# Recognition of an ArsR-type helix-turn-helix protein by a nanobody

The starting design was a 120-residue nanobody directed at an HTH arsR-type domain-containing protein from Rhodobacterales. All structures and binding effects described here were computed, not measured.

Target sequence: MKHESHSPEDVDVFASQFAALGSEHRLSVLRTLVRAGPEGLSIGALGERCGITGSTLTHHMKILAAAGLVTQEKQGRSIICVAAEMDVMRALSDYLLSECCADCPTEKDADHG

Starting design: EVQLVESGGGLVQPGRSLTLSCAASGFSFFLRPSGWYRQAPGKQRELVAAIGQRQTRYIDSVRGRFTISRDNAKNSIYLQMNSLRPEDTALYYCARGKIADIYDDDYDYWGQGTQVTVSS

Structure prediction before any mutation:
């Protein structure tokens, strides 16, 4: 049973995603795909850009895909790798940042405007 | 808490169209696979369509007639059903998938269903 699942957040998804990004290789792979944009990269081109060998790259792509951070699509004879949509990336980062100081005990400096 | 509320079912004649909607609260559809299942009387529940981050999946009997879609701003998924046939008659369920891909039949939350009846 969920202990406190009344918020709209998806903590189990975010936990899986942060775990998947706990690797320098996987951070590099994801960032490379983010920079490539929605058209993505073939797995060969991705490997060239991030400097990671074929079997190692395949392994990291599986971990990232299981966390929902990338997808792989067969297009003809090629497999095209694409980063998750920006809304997914934004939701992950916003989970950590969006309620900054919500429980912070502040007095006269709560209103800077 | 997680809730899924289907709507849009009804009685329609063969060849007509119907749009099912499913609104979610307590989680975000765009972060997970989701889909539509149906169950006809006396039959097992079966997948109809699933949607993931950039992928969709359909059973063969509805391919080309049904379209699944997601509206992230409304936190809703839809099933556009065209060219309806009597064999499409069923109770249609919206379902939330775990963080696996759309080919994993591991769904953990279900709506109560909306009835679709195709009859002359």
């Amino acid at each position: 049973m969920k202990h406190e699942s009344h918020s709209p957040e998806d903590v189990d998804v975010f936990a899986s995603q942060f775990a998947a990004l706990g690797s320098e290789h996987r951070l590099s792979v994801l960032r490379t795909l983010v920079r490539a944009g929605p058209e993505g990269l073939s797995i060969g081109a991705l490997g060239e850009r991030c400097g990671i060998t074929g079997s190692t790259l395949t392994h990291h792509m599986k971990i990232l895909a299981a966390a929902g951070l990338v997808t792989q699509e067969k297009q003809g004879r090629s497999i095209i790798c694409v980063a998750a949509e920006m809304d997914v990336m934004r939701a992950l980062s916003d989970y950590l940042l969006s309620e900054c100081c919500a429980d912070c005990p502040t007095e006269k400096d709560a209103d800077h405007g | 808490e997680v809730q899924l509320v289907e709507s849009g079912g009804g009685l329609v004649q063969p060849g007509r169209s119907l749009t099912l909607s499913c609104a979610a609260s307590g989680f975000s559809f765009f972060l997970r696979p989701s889909g539509w299942y149906r169950q006809a009387p006396g039959k097992q529940r079966e997948l109809v369509a699933a949607i993931g981050q950039r992928q969709t999946r359909y059973i063969d009997s509805v391919r080309g007639r049904f379209t699944i879609s997601r509206d992230n701003a409304k936190n809703s998924i839809y099933l556009q059903m065209n060219s309806l046939r009597p064999e499409d008659t069923a109770l249609y369920y919206c379902a939330r998938g775990k963080i696996a891909d759309i080919y994993d039949d591991d769904y953990d939350y279900w709506g109560q269903g909306t009835q679709v009846t195709v009859s002359s």

Residues are numbered sequentially along each chain, not by an antibody convention.

The nanobody engaged the target through two loops. CDR1 lay against helices: Ser28 hydrogen-bonded to target Asp10, Phe30 rested on target Asp87, Val88 and Ala91, and Leu31 met target Asp10 and Phe14. Arg32 formed a salt bridge with target Asp12 and leaned on target Val13. In CDR2, Gln53, Arg54 and Gln55 hydrogen-bonded to the target backbone at Glu85, Ala83 and Gln72, respectively. Each step mutated the best design so far, the incumbent, and was judged against it.

1. The binder was changed by Q55I/D105E, and predicted binding improved. Position 55 exchanged its hydrogen bond to the backbone of target Gln72 for packing against neighboring Glu73, while binder Leu31 gained contact with target Val13. Position 105 in CDR3 made no lasting contact before or after. Nonpolar packing on the target strand may have helped, although the mutations were not separated. Both were carried forward.

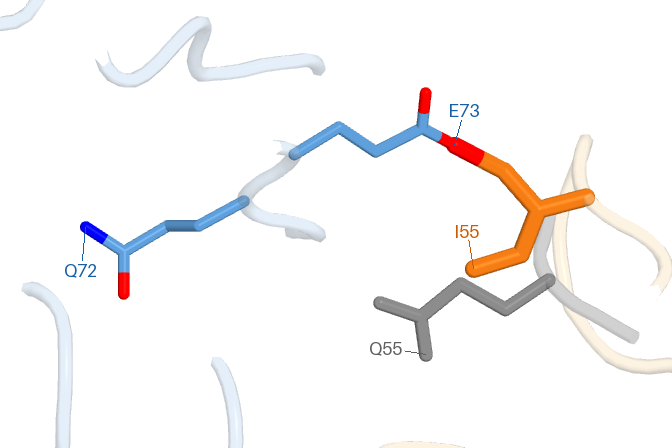
Q55I beside target Gln72 and Glu73, with the old side chain in gray, the new one in orange and target residues in blue. Only one of the repeated predictions is pictured each time, with dashes for its possible hydrogen bonds; only those that persist from model to model count as bonds in the text.

2. Variant R32S/R96Q gave a large loss of predicted affinity. In the incumbent, both arginines formed salt bridges with target Glu9, and Arg32 also bonded to that residue's backbone and touched target Val13. The variant could not be placed reliably on the target and was dropped. Removing two positive charges beside an acidic helix was a plausible cause.

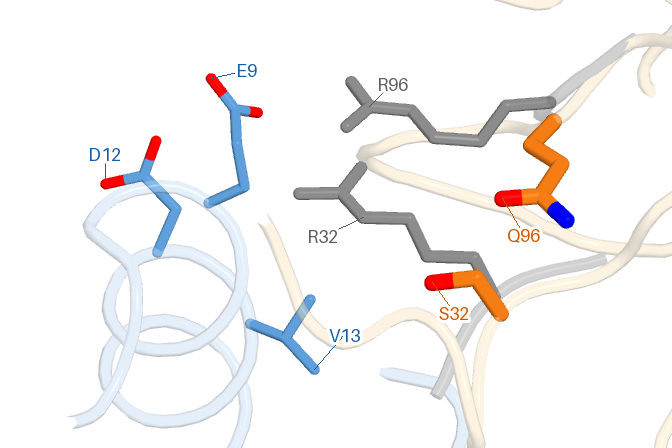
R32S/R96Q laid onto the earlier design's pose, with target Glu9, Asp12 and Val13.

3. G26S/L31F was predicted to make a far worse binder. The backbone of Gly26 had bonded to target Ser7, and Leu31 had fitted among target Asp10, Val13 and Phe14. No dependable binding geometry emerged for the variant. The ring may have crowded the leucine's site, or the loop may have needed glycine's flexibility. The incumbent stood.

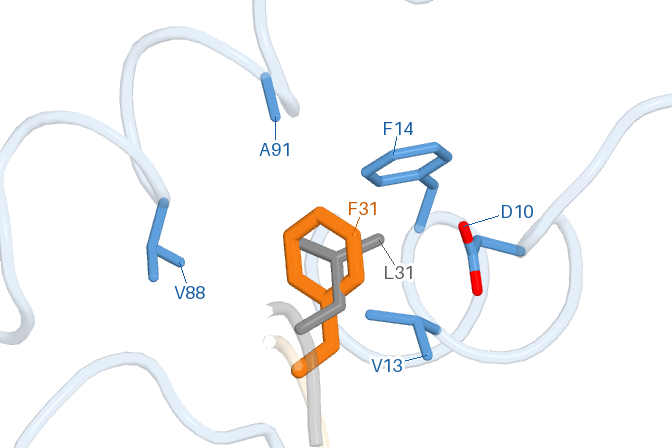
L31F with target Asp10, Val13, Phe14, Val88 and Ala91.

4. Introducing S28L/I99T enhanced modelled binding. Leu28 kept the backbone hydrogen bond to target Asp10 but gave up the one made by the serine hydroxyl. Thr99 lost the isoleucine's packing on target Val13, Ala66 and Ala67. These losses did not explain the gain, which may have come from resettling elsewhere: binder Leu31 reached target Val88, while binder Gln53 packed against target Glu85 and framework Arg70 formed a salt bridge with it. Both mutations were kept.

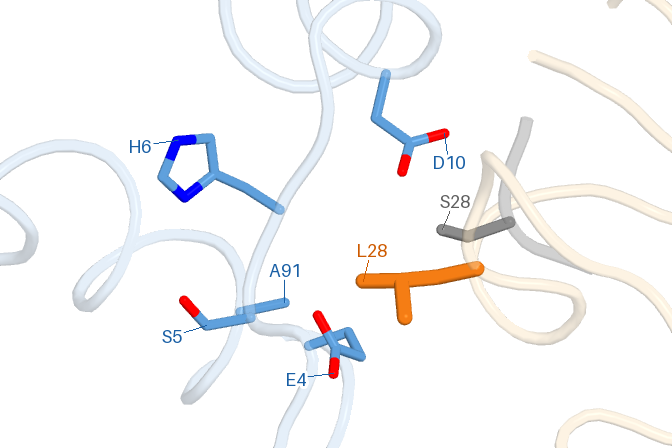
S28L with target Glu4, Ser5, His6, Asp10 and Ala91.

5. Variant F30N/Q53N lost predicted affinity and was set aside. Phe30 had covered target Asp87, Val88 and Ala91, whereas Asn30 only grazed the first two. Asn53 preserved the bond to the backbone of target Glu85 but no longer reached target Thr71. Binder Leu31 and Arg32 also left target Val13. The smaller side chains probably filled the interface less well, though neither could be blamed alone.

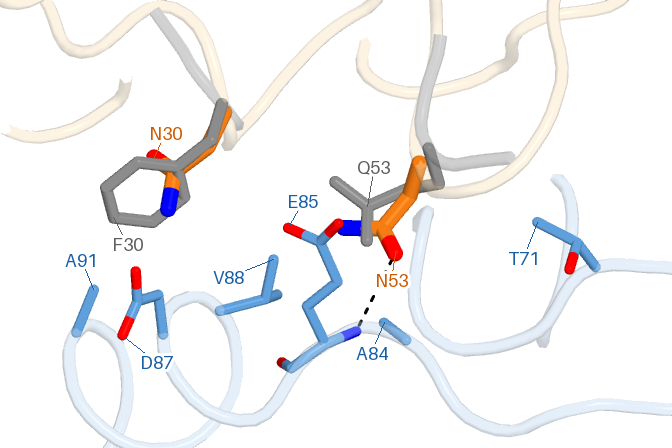
F30N/Q53N with target Thr71, Ala84, Glu85, Asp87, Val88 and Ala91.

6. F27N/L28N was computed to be a worse binder and was not retained. Position 27 made only glancing contact either way. Asn28 bonded to target Asp10 through its side chain instead of its backbone, and binder Gly26 lost its bond to target Ser7. Together these changes suggested that the start of CDR1 had shifted.

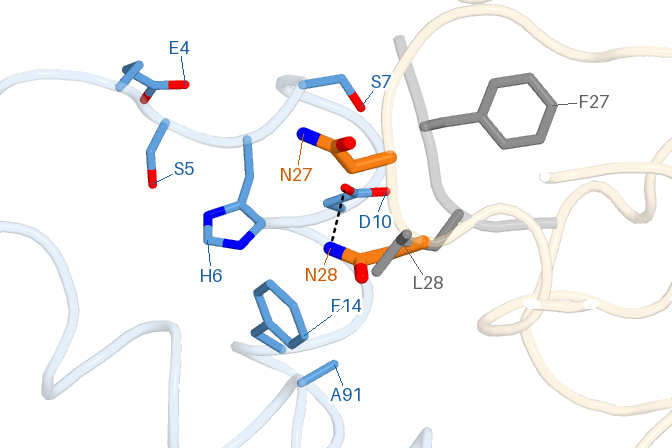
F27N/L28N with target residues including Ser5, Ser7 and Asp10.

7. The change I55V had no net effect on predicted binding. Ile55 only brushed target Gln72 in the incumbent, and valine made no persistent contact, so there was apparently little to lose by trimming one carbon. Isoleucine stayed.

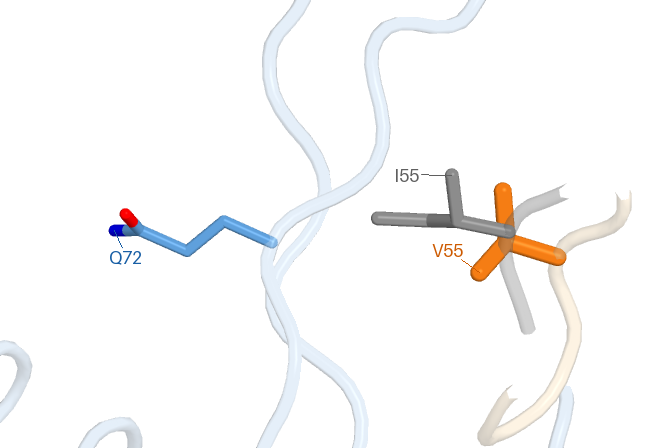
I55V beside target Gln72.

8. Variant R32Y roughly matched the incumbent in predicted affinity. Like arginine, tyrosine lay against target Val13 and bonded to the backbone of target Glu9. It added hydrogen bonds to target Asp10, while binder Leu31 lost touch with target Val88. A large side chain able to pack and donate a hydrogen bond seemed sufficient here, even without a charge. Arg32 remained.

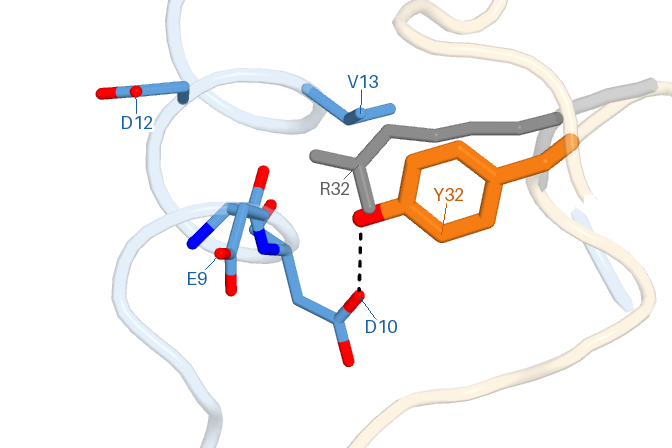
R32Y with target Glu9, Asp10, Asp12 and Val13.

9. F27P/R54H was predicted to bind far more weakly and was discarded. His54 kept the arginine's contact with target Val82 and added others along target Ala83 to Glu85. However, Pro27 lost the phenylalanine's light contacts, and the flanking backbone bonds from Gly26 and Leu28 to target Ser7 and Asp10 disappeared. So did the salt bridge from binder Arg96 to target Glu9. Proline's constrained backbone may have distorted CDR1, although its effect was not isolated.

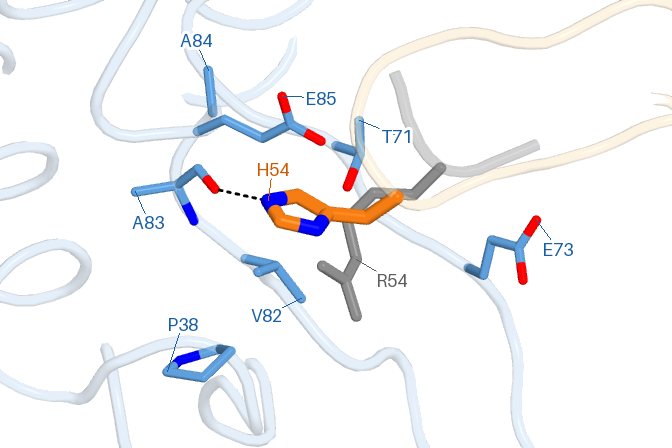
R54H with target residues including Val82, Ala83, Ala84 and Glu85.

10. Introducing R57T left modelled binding about the same. Neither side chain at this CDR2 position engaged the target steadily, and a new contact between binder Leu28 and target Asp10 brought no evident benefit. The incumbent was retained.

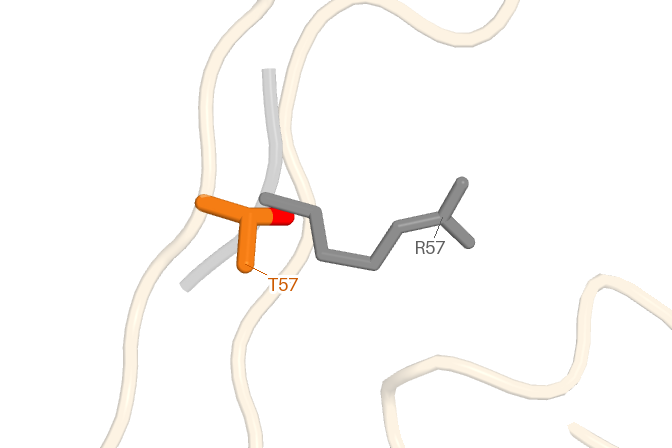
R57T, with no target residue close enough to be drawn.

11. Variant F30H showed about equal predicted affinity. Histidine still packed against target Asp87 and Val88, losing target Ala91 but bonding to the Asp87 backbone. A flat ring of either kind appeared to suit this helix. Elsewhere, CDR3 gained contacts with target Ala66, Ala67 and Gln72, perhaps offsetting those that binder Arg96 and Tyr109 lost with target Glu9. Phe30 stayed.

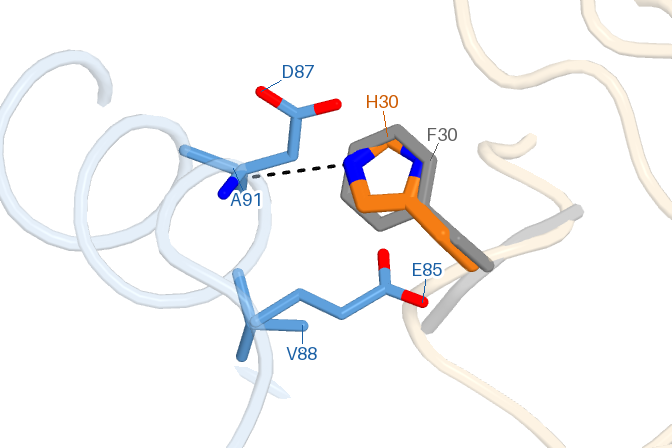
F30H with target Glu85, Asp87, Val88 and Ala91.

12. G52W was predicted to make a far better binder. Gly52 had made no stable contact, whereas tryptophan lay against Gly68 in a target loop. Glycine leaves its backbone exposed, and the broad indole ring probably covered that surface well. The gain came even though binder Arg32 lost its bond to target Glu9 and binder Arg54 left target Val82. This variant became the incumbent.

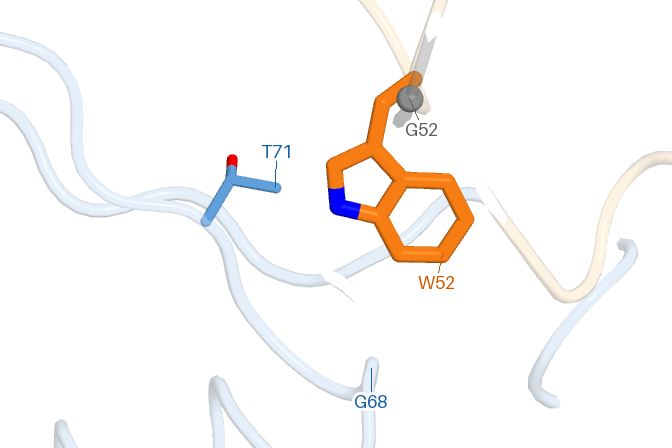
G52W with target Gly68 and Thr71.

13. The binder was changed by L28N/A100M, with no net effect on predicted binding. Asn28 kept the backbone bond to target Asp10 and replaced leucine's packing with a side-chain hydrogen bond. Met100 settled against target Val13, Ala66 and Gly68, where alanine had scarcely reached the surface. The added contacts brought no clear advantage, unless the two mutations offset each other. Neither was kept.

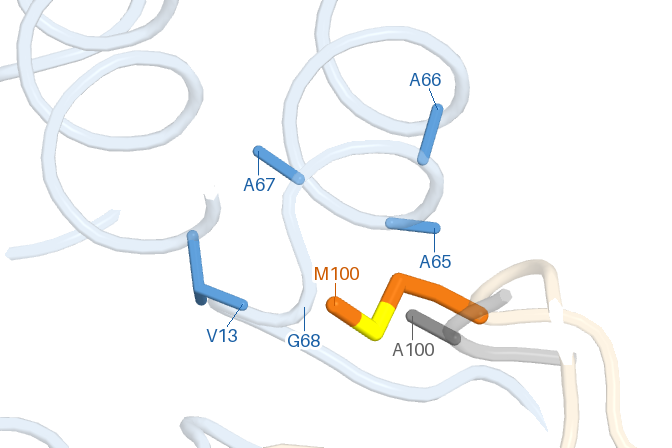
A100M with target Val13, Ala65, Ala66, Ala67 and Gly68.

14. Variant R57N was level with the incumbent in predicted affinity and was not adopted. Asparagine, like arginine and threonine, found no steady partner, suggesting that position 57 lay outside the interface.

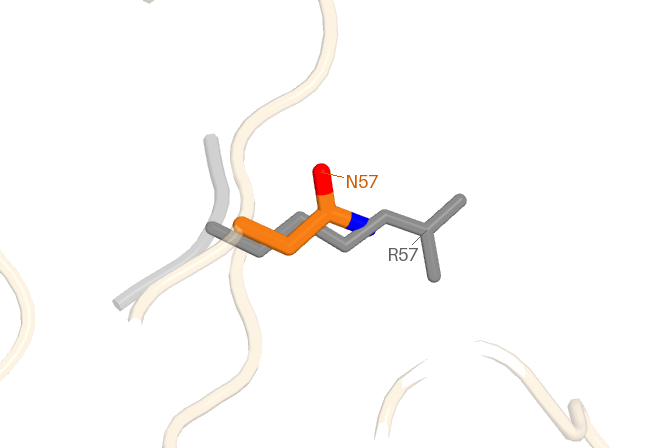
R57N, with no target residue near enough to appear.

15. F30I/W52F was modelled as a worse binder. Ile30 touched target Glu85 and Val88 but gave up target Asp87 and Ala91. Phe52 merely skimmed target Gly68 and Thr71, and binder Gln53 and Arg54 lost contact with target Thr71 and Pro38, respectively. Reduced aromatic surface at either position could have been responsible. The incumbent stood.

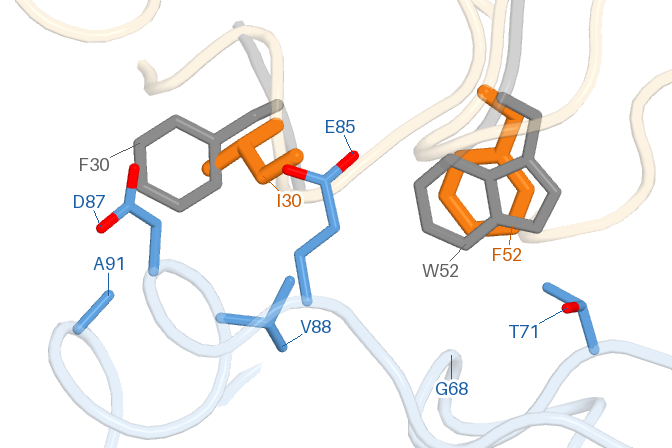
F30I/W52F with target Gly68, Thr71, Glu85, Asp87, Val88 and Ala91.

16. The change D104S left predicted binding essentially unaltered. This CDR3 position held no lasting contact with either side chain, so its charge seemed to matter little. Asp104 remained.

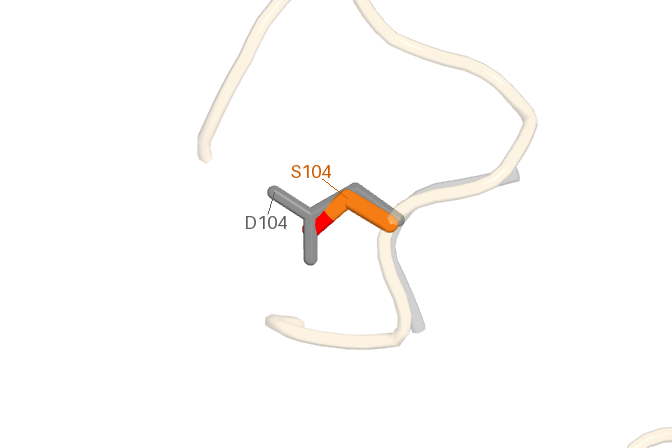
D104S, with no target residue within drawing range.

The best design overall came from step 12. It carried S28L/G52W/Q55I/I99T/D105E and was predicted to bind far better than the starting design, through a confidently modelled interface.

Final design: EVQLVESGGGLVQPGRSLTLSCAASGFLFFLRPSGWYRQAPGKQRELVAAIWQRITRYIDSVRGRFTISRDNAKNSIYLQMNSLRPEDTALYYCARGKTADIYDEDYDYWGQGTQVTVSS

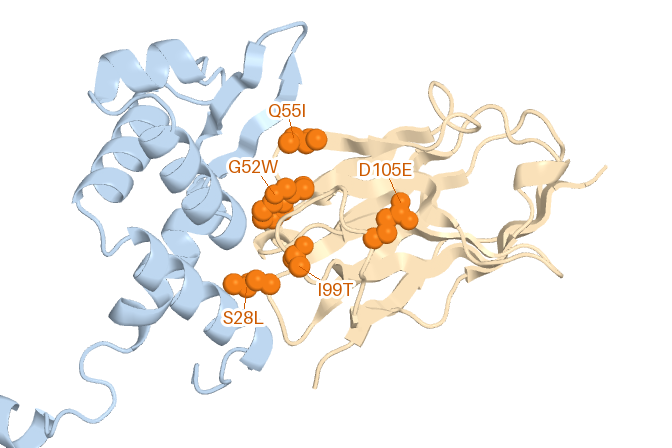
The whole final complex, with the target in pale blue, the binder in pale orange and side chains that differ from the start as orange spheres.

The predictions favored a binder that spread large side chains over the target's helices and loops and met its acidic residues with complementary partners. The clearest preference was for tryptophan at position 52, against target Gly68. CDR1 fared best with a ring at 30 (phenylalanine or histidine), leucine at 31 against target Val13 and Phe14, and a large hydrogen-bond donor at 32 (arginine or tyrosine). Around these, binder Gln53 and Arg54 bonded to the target backbone, the backbone of position 28 held target Asp10, and binder Arg70 and Arg96 paired with target Glu85 and Glu9, respectively. Position 55 accepted isoleucine or valine, and changes at 57 and 104 made little difference.

The disfavored mutations all came in pairs, so individual blame remained uncertain. With that limit, the predictions argued against removing binder Arg32 and Arg96 together, replacing Gly26 while enlarging Leu31, putting proline or asparagine at 27, and giving up the ring at 30 while shrinking residue 52 or 53.